# Antibody variants against a RelE/ParE family toxin

The target was a type II toxin-antitoxin system RelE/ParE family toxin from Flavobacterium: MRKLEFSERSLKEIRNTVDYLKVKWSERISDNFLKELKRNIDLIQINPELFPISEFEGLRKCVVSKQTSVFFIIKNNIVYIVSVFDTRQNPNKIKELKL

The starting binder was an antibody Fv: VH: EVQLVESGGGLVQPGGSLRLSCAASGFTFSSHFMNWVRQAPGKGLEWVGEIESKDLSYTTHYAESVKGRFTISRDDSKNSLYLQMNSLKTEDTAVYYCARLSSGFIFTPNDNDRKSPWGQGTTVTVSS VL: DIVMTQTPLSLSVTPGQPASISCKSSQSVKLIWIYTGLNWVLQKPGQSPQRLIYEVSNRDSGVPDRFSGSGSGTDFTLKISRVEAEDVGVYYCMQDLSLPTFGQGTKLEIK

Co-folded model of the target and the binder:
């Protein structure tokens, strides 16, 4: 299992999504977001090369759900989570990411 | 070498305005969130506000004590952070620091991107 | 806002002896398995603050190994195994899980 690191952006996105889902939906929906996020990040840590290169140069994409995608890179045997994008929180927040 | 340098502090009367600047060097300024933190004489540290990076649309957040009176901005082309302070009160008297508080990394992580630099501070005195 | 409460607020220590500072948060500063946003900051006399510890227990570069952080959820501790003269100053815990907030500070003095 590779070591896992989260970017400033990804931490803010996760926090904002959790807070939004708790307030506008329910704690159960927020917990399910975190559960599915964990399940998919565990898959990334085991075998990150199975996930395709995204439209954002240098980033691999893991589709977690219809609403949620994880963008990451692998460097020095570490998985770097660059962005966790959830359309419920901010459908227009995904911006050009360039390495 | 990672460095933050504040300037623009001074003596001002209640109700006045002052603009602080922070010059950054030695790291990829445009990719980081930036913060203002203040310290009143003989008191502890108090967070003032933050401004997010360009990819999060430069969103700002403020402590309740300054909301509506203070405005944070940045100019990534000049590696500069700003704090516009309006309607100043005597309780705003403090040393003001710019700082990078987050422990996260940017797209290309390295040692400088994990650092939490603080400037030397600039003193604002609000008195009649 | 998440309130950070430190104890003690003042600590006088003989050189070579251990020191321990407690920090309690009003809410969890842990985002499950992802992140625990608890940091320790030192302000030495006449100096700017500097971070010592991030994410509970990780020492910043150049921080001596006599400094250690521990804790979980809402209860955190900074320990100095053998206090030295250069360790004097005010120690703050700070959370960055949400909008940052600082503890009151703990002044460490040499006796």
């Amino acid at each position: 299992m590779r070591k896992l690191e989260f970017s400033e952006r990804s931490l803010k996105e996760i926090r904002n999504t959790v807070d939004y889902l708790k307030v506008k939906w329910s704690e159960r929906i927020s917990d399910n977001f975190l559960k599915e996020l964990k399940r998919n990040i565990d898959l990334i840590q085991i075998n990150p090369e199975l996930f395709p290169i995204s439209e954002f140069e240098g980033l691999r994409k893991c589709v977690v759900s219809k609403q949620t995608s994880v963008f990451f890179i692998i460097k020095n045997n570490i998985v770097y989570i660059v962005s966790v994008f959830d359309t419920r929180q901010n459908p227009n927040k995904i911006k050009e990411l360039k390495l | 070498e990672v460095q933050l340098v504040e300037s623009g502090g001074g003596l001002v009367q209640p109700g006045g305005s002052l603009r602080l600047s922070c010059a950054a060097s030695g790291f990829t300024f445009s990719s980081h969130f930036m913060n203002w933190v203040r310290q009143a004489p003989g008191k502890g540290l108090e967070w003032v506000g933050e401004i997010e990076s360009k990819d999060l649309s430069y969103t700002t957040h403020y402590a309740e004590s300054v909301k509506g009176r203070f405005t944070i901005s940045r100019d990534d082309s000049k590696n500069s952070l700003y704090l516009q302070m309006n309607s100043l009160k005597t309780e705003d008297t403090a040393v003001y620091y710019c700082a990078r508080l987050s422990s996260g990394f940017i797209f290309t992580p390295n040692d400088n991107d994990r650092k939490s630099p603080w400037g030397q501070g600039t003193t604002v005195t609000v008195s009649s | 806002d998440i309130v950070m409460t430190q104890t003690p607020l003042s600590l006088s220590v003989t050189p070579g002896q251990p020191a321990s500072i407690s920090c309690k948060s009003s809410q969890s500063v842990k985002l499950i398995w992802i992140y625990t946003g608890l940091n320790w900051v030192l302000q030495k006399p006449g100096q700017s603050p500097q971070r010592l510890i991030y994410e509970v227990s990780n020492r910043d570069s150049g921080v001596p190994d006599r400094f250690s952080g521990s804790g979980s959820g809402t209860d955190f501790t900074l320990k100095i195994s053998r206090v030295e003269a250069e360790d004097v100053g005010v120690y703050y815990c700070m959370q960055d899980l949400s909008l940052p907030t600082f503890g009151q500070g703990t002044k460490l003095e040499i006796k």

The target site combined helical residues from E8 to V18 and L34 to I41, strand residues L4, E5, F6, I73, K75 and Y80, and loop residues S7 and L99. Binder residues are labelled heavy or light, and numbering is sequential along each chain.

All structures and binding effects were computed and would need confirming by experiment. Each mutant was made from and compared with the working design, the best one up to that point.

## Heavy E52Y

Predicted affinity after heavy E52Y was essentially unchanged. This CDR-H2 glutamate had packed against target K12 and formed a salt bridge with it. Tyrosine kept only the packing, while light L97 gained contact with target R15. The bridge seemed dispensable, but the swap was not kept.

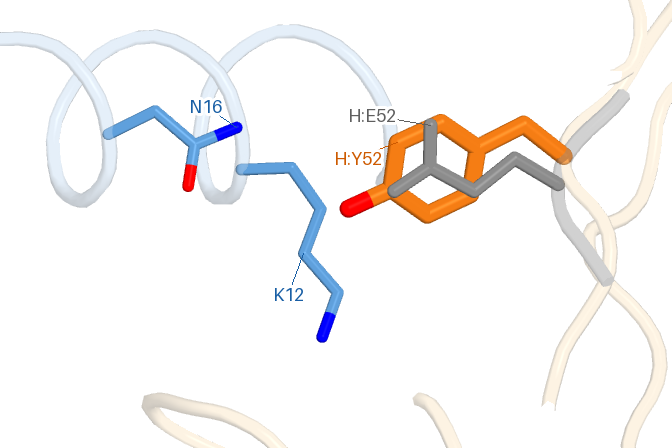
Heavy E52Y, with the old side chain in gray, the new one in orange, and target K12 and N16 in blue. In every panel, a dashed line is a polar contact in that particular model; only those that persist from model to model count as bonds in the text.

## Heavy F105N

For heavy F105N, computed binding was flat, and the working design stood. In CDR-H3, phenylalanine had rested against target E5, F6, S7 and Y80 and shared a backbone hydrogen bond with E8. Asparagine only grazed E8. The contacts did not explain why this cost so little.

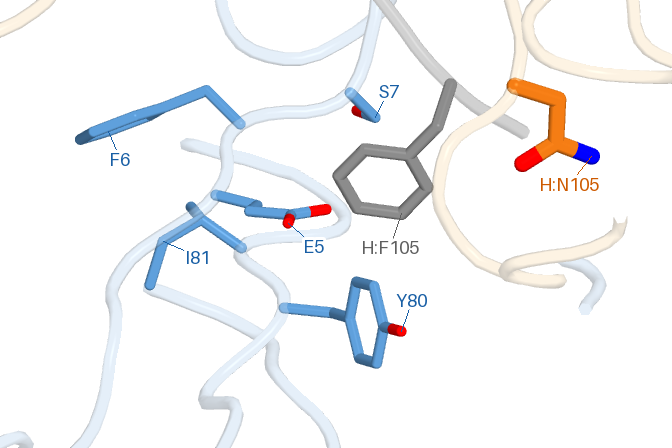
Heavy F105N beside target E5, F6, S7 and Y80.

## Light W33Y

With light W33Y, modelled affinity stayed about where it was. The CDR-L1 tryptophan had covered target F6, L37, K38 and I41, whereas the smaller tyrosine met L34 and K38. New backbone hydrogen bonds from the heavy chain to target F6 and E8 may have compensated. Tryptophan was retained.

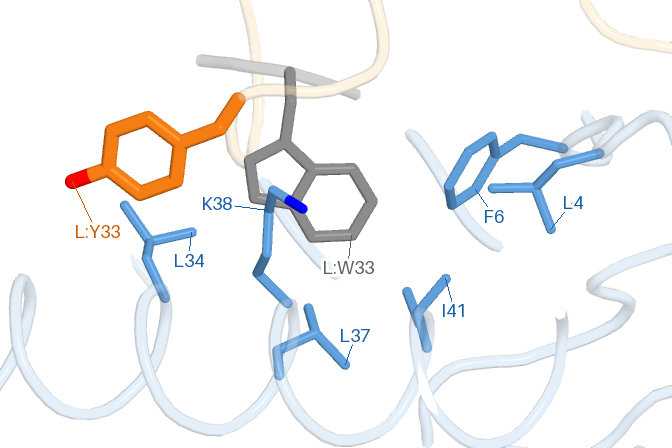
Light W33Y among target F6, L34, L37, K38 and I41.

## Heavy F105Q/light I34L

Predicted binding, given heavy F105Q/light I34L, stayed level, and neither swap was kept. Glutamine retained only the ring's packing on target E5, though its backbone hydrogen-bonded to F6 and Y80. In CDR-L1, leucine touched target F6 and I14 as isoleucine had, while light W33 lost contact with F6.

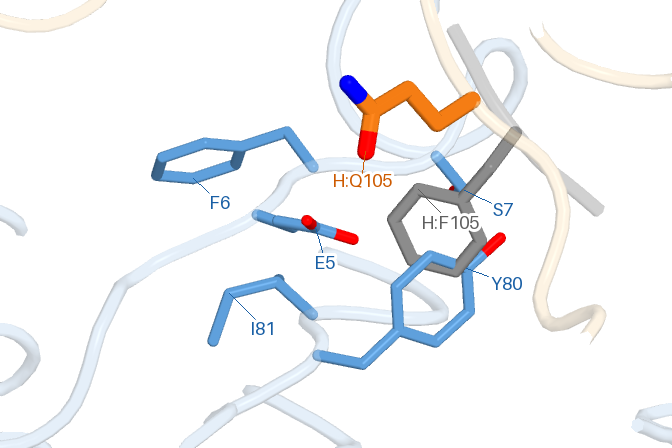
Heavy F105Q near target E5, F6, S7 and Y80.

## Heavy F105L

Binding-wise, the heavy F105L mutant was predicted to be unchanged and was set aside. Of phenylalanine's target partners, leucine kept only E5. Together with the asparagine and glutamine mutants, this suggested that the position did not need an aromatic ring.

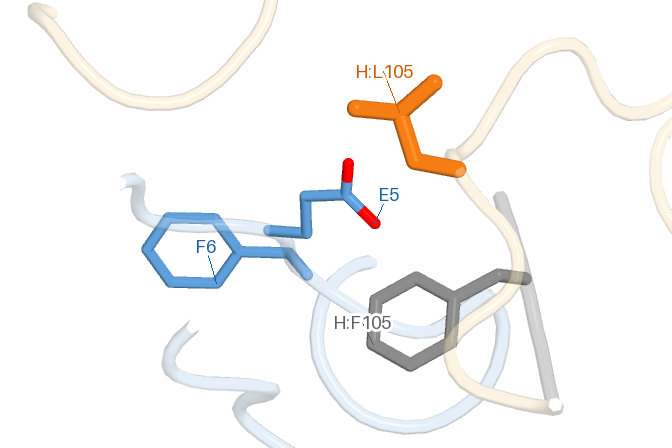
Heavy F105L by target E5 and F6, with the old binder overlaid on the new pose.

## Heavy I106P

Computed affinity after heavy I106P improved, and the swap entered the working design. Isoleucine had made no lasting target contact, and proline merely brushed S7 and E8. Elsewhere, backbone hydrogen bonds appeared from heavy F33, D55 and F105 to target E8, R9 and F6, respectively. Proline restricts backbone rotation, so it may have held CDR-H3 in a useful shape.

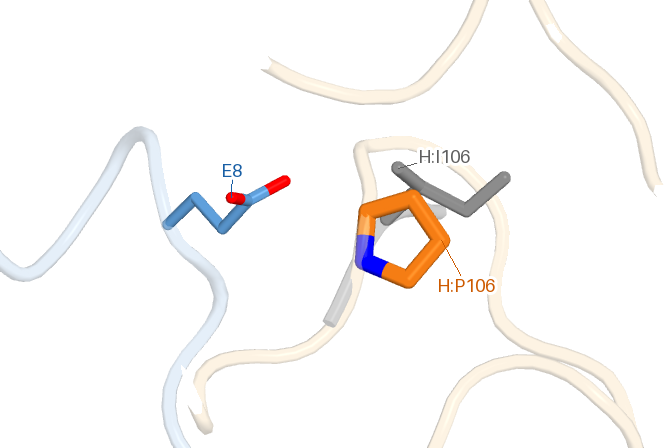
Heavy I106P next to target E8.

## Heavy E50T

The prediction for heavy E50T was flat binding, so glutamate stayed. Threonine gave up this CDR-H2 position's salt bridge to target K12, and heavy F33 also lost its packing there. Heavy E52 may have been enough to balance the lysine's charge.

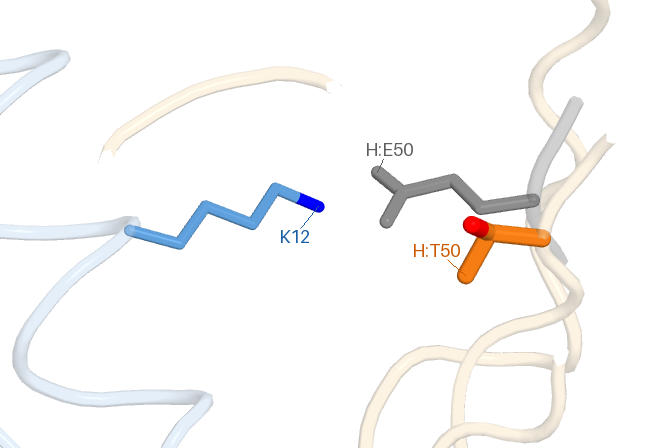
Heavy E50T alongside target K12.

## Heavy G104Y

With heavy G104Y, modelled affinity fell, and glycine was retained. This CDR-H3 residue had lightly touched target F6, S7, E8 and L11. Tyrosine packed against S7 and E8 and hydrogen-bonded to E8, but heavy F105 lost its backbone bond to target F6, and heavy F33 and E52 stopped packing against target K12. The added bulk probably disturbed the surrounding fit.

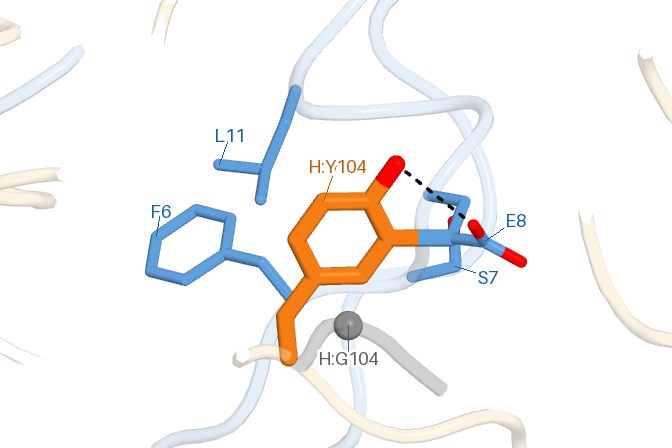
Heavy G104Y with target F6, S7, E8 and L11.

## Heavy P109R

Expected binding, given heavy P109R, stayed level, and the swap was dropped. The CDR-H3 proline had contacted target I73 and Y80, with a backbone hydrogen bond to K75. Arginine simply lay against K75, offering no complementary charge.

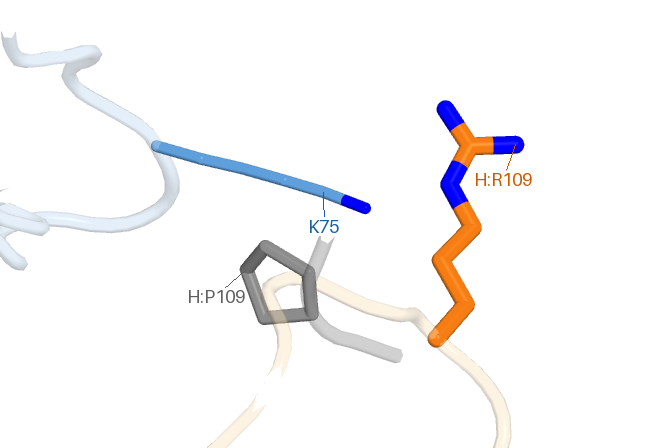
Heavy P109R near target K75, with the old binder superimposed on the new pose.

## Heavy P109E

In predicted binding, the heavy P109E mutant was improved, and it became the working design. Glutamate traded proline's contacts for packing and a salt bridge with target K75, while heavy F107 gained contact with target I73 and K75. Since arginine had also reached K75 without benefit, negative charge was the likely advantage.

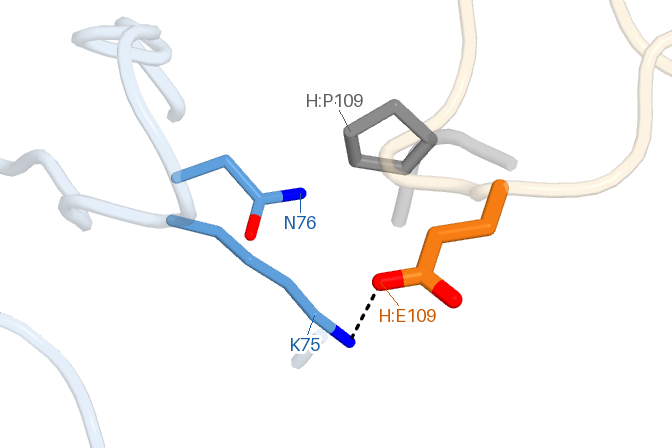
Heavy P109E by target K75 and N76, with the old binder placed on the new pose.

## Light I32S/L97Q

Predicted affinity after light I32S/L97Q improved greatly, and both swaps were carried forward. In CDR-L1, the small, polar serine still touched target L34. In CDR-L3, leucine's packing against target R15 gave way to a hydrogen bond from the glutamine backbone, and light L31 gained contact with R15. This mutant alone could not apportion the credit.

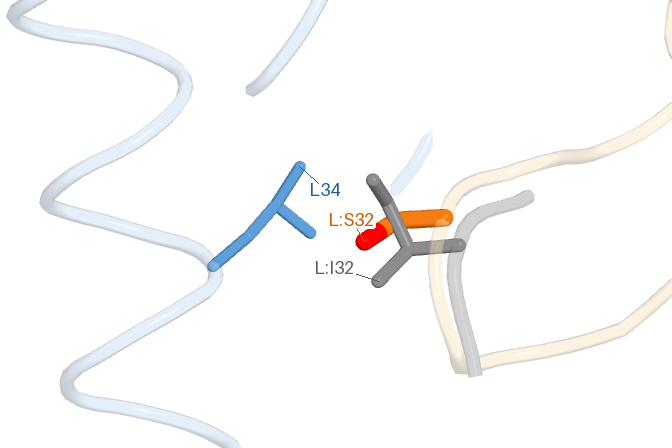
Light I32S beside target L34.

## Light S32L

For light S32L, computed binding was sharply down, so serine stayed. Leucine also touched target L34, but light W33 lost its hydrogen bond to that residue's backbone, and light L31 lost contact with target R15. Both leucine and isoleucine belonged to poorer designs, suggesting that a small or polar residue here let its neighbours settle better.

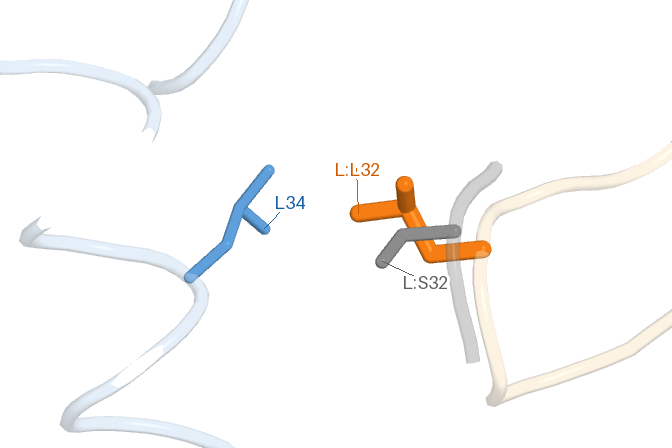
Light S32L next to target L34.

## Heavy T108V/light Q97W

With heavy T108V/light Q97W, predicted affinity fell, and both swaps were rejected. In CDR-H3, valine made a backbone hydrogen bond to target K75, where threonine had lacked a stable contact. Tryptophan kept glutamine's backbone bond to target R15 and added packing. However, heavy E109 lost packing on target K75, as did heavy D55 on target R9. Those losses may have outweighed the gains, though neither swap could be blamed alone.

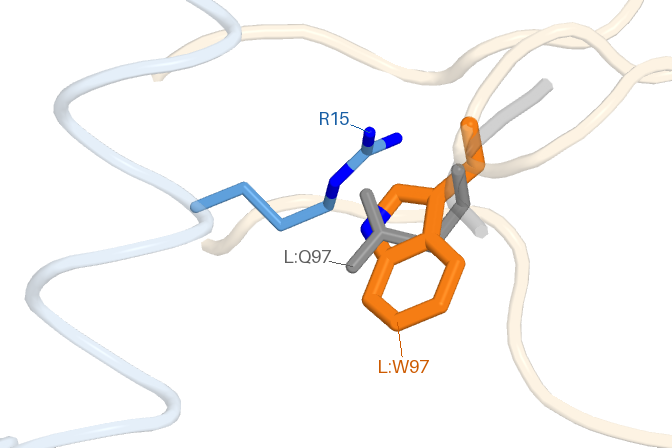
Light Q97W alongside target R15.

## Heavy F107Y

Modelled binding, given heavy F107Y, held level, and phenylalanine remained. Its ring in CDR-H3 had lain against target I73, K75, Y80 and L99. Tyrosine lost I73 but hydrogen-bonded to K75 and, through its backbone, to Y80. The packing common to both rings probably mattered more than the hydroxyl.

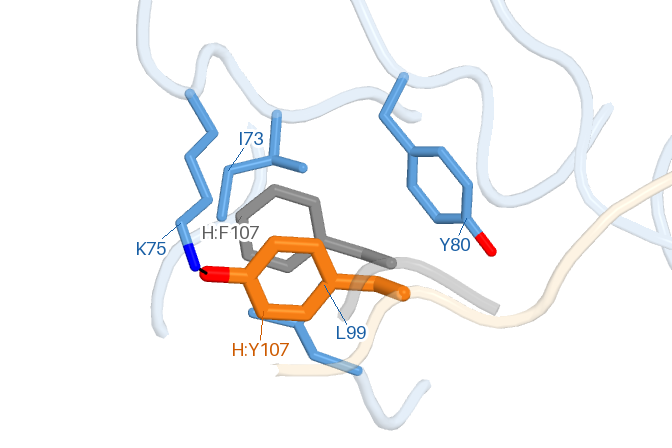
Heavy F107Y among target I73, K75, Y80 and L99.

## Light W33F/I34L

In computed binding, the light W33F/I34L mutant was impaired, and it was discarded. Phenylalanine still met target L37, K38 and I41 but lost F6 and, lacking the indole NH, the hydrogen bond to the target L34 backbone. Leucine preserved packing on target F6 and I14. The contacts pointed toward the missing tryptophan, although the pair did not isolate it.

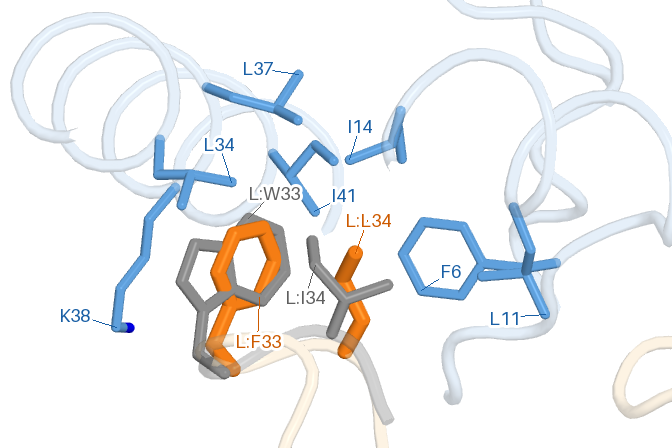
Light W33F/I34L with target F6, I14, L34, L37, K38 and I41.

## Heavy L56Y

Expected affinity after heavy L56Y was reduced, so leucine was kept. This CDR-H2 residue had packed against target R9 and K12, whereas tyrosine only hydrogen-bonded to the R9 backbone. Arginine and lysine have long nonpolar stems, which leucine probably fitted better.

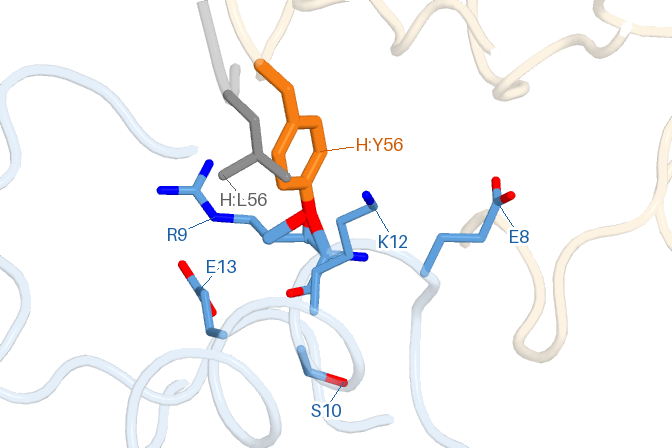
Heavy L56Y near target E8, R9, S10, K12 and E13.

## The final design

The best design carried heavy I106P/P109E and light I32S/L97Q, and its predicted binding was far better than that of the start.

Final sequence: VH: EVQLVESGGGLVQPGGSLRLSCAASGFTFSSHFMNWVRQAPGKGLEWVGEIESKDLSYTTHYAESVKGRFTISRDDSKNSLYLQMNSLKTEDTAVYYCARLSSGFPFTENDNDRKSPWGQGTTVTVSS VL: DIVMTQTPLSLSVTPGQPASISCKSSQSVKLSWIYTGLNWVLQKPGQSPQRLIYEVSNRDSGVPDRFSGSGSGTDFTLKISRVEAEDVGVYYCMQDQSLPTFGQGTKLEIK

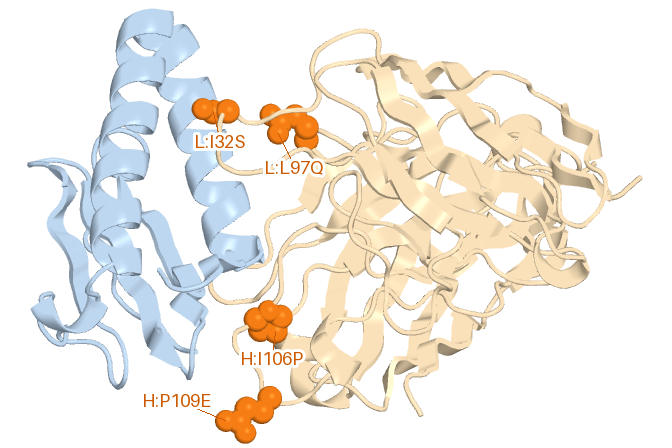
The final complex, with the target in pale blue, the binder in pale orange, and side chains differing from the start as orange spheres.

## What this target wants from a binder

The predictions favored complementary charge, most clearly glutamate at heavy 109 facing target K75. Acidic heavy E50, E52 and D55 met target K12 and R9, although either bridge to K12 could be spared singly. Heavy R100 and R114 paired with target E8 and E5 but were never varied.

The modelled packing rested on an aromatic ring at heavy 107 near target Y80, leucine at heavy 56 against target R9 and K12, and light W33 and I34 around target F6. An aromatic able to donate a hydrogen bond seemed safest at light 33, while heavy 105 tolerated varied side chains.

The predictions also favored proline at heavy 106, glycine at heavy 104, and serine at light 32 together with glutamine at light 97. They argued against a bulky hydrophobic residue at light 32, tyrosine at heavy 56 or 104, and the pairs heavy T108V/light Q97W and light W33F/I34L.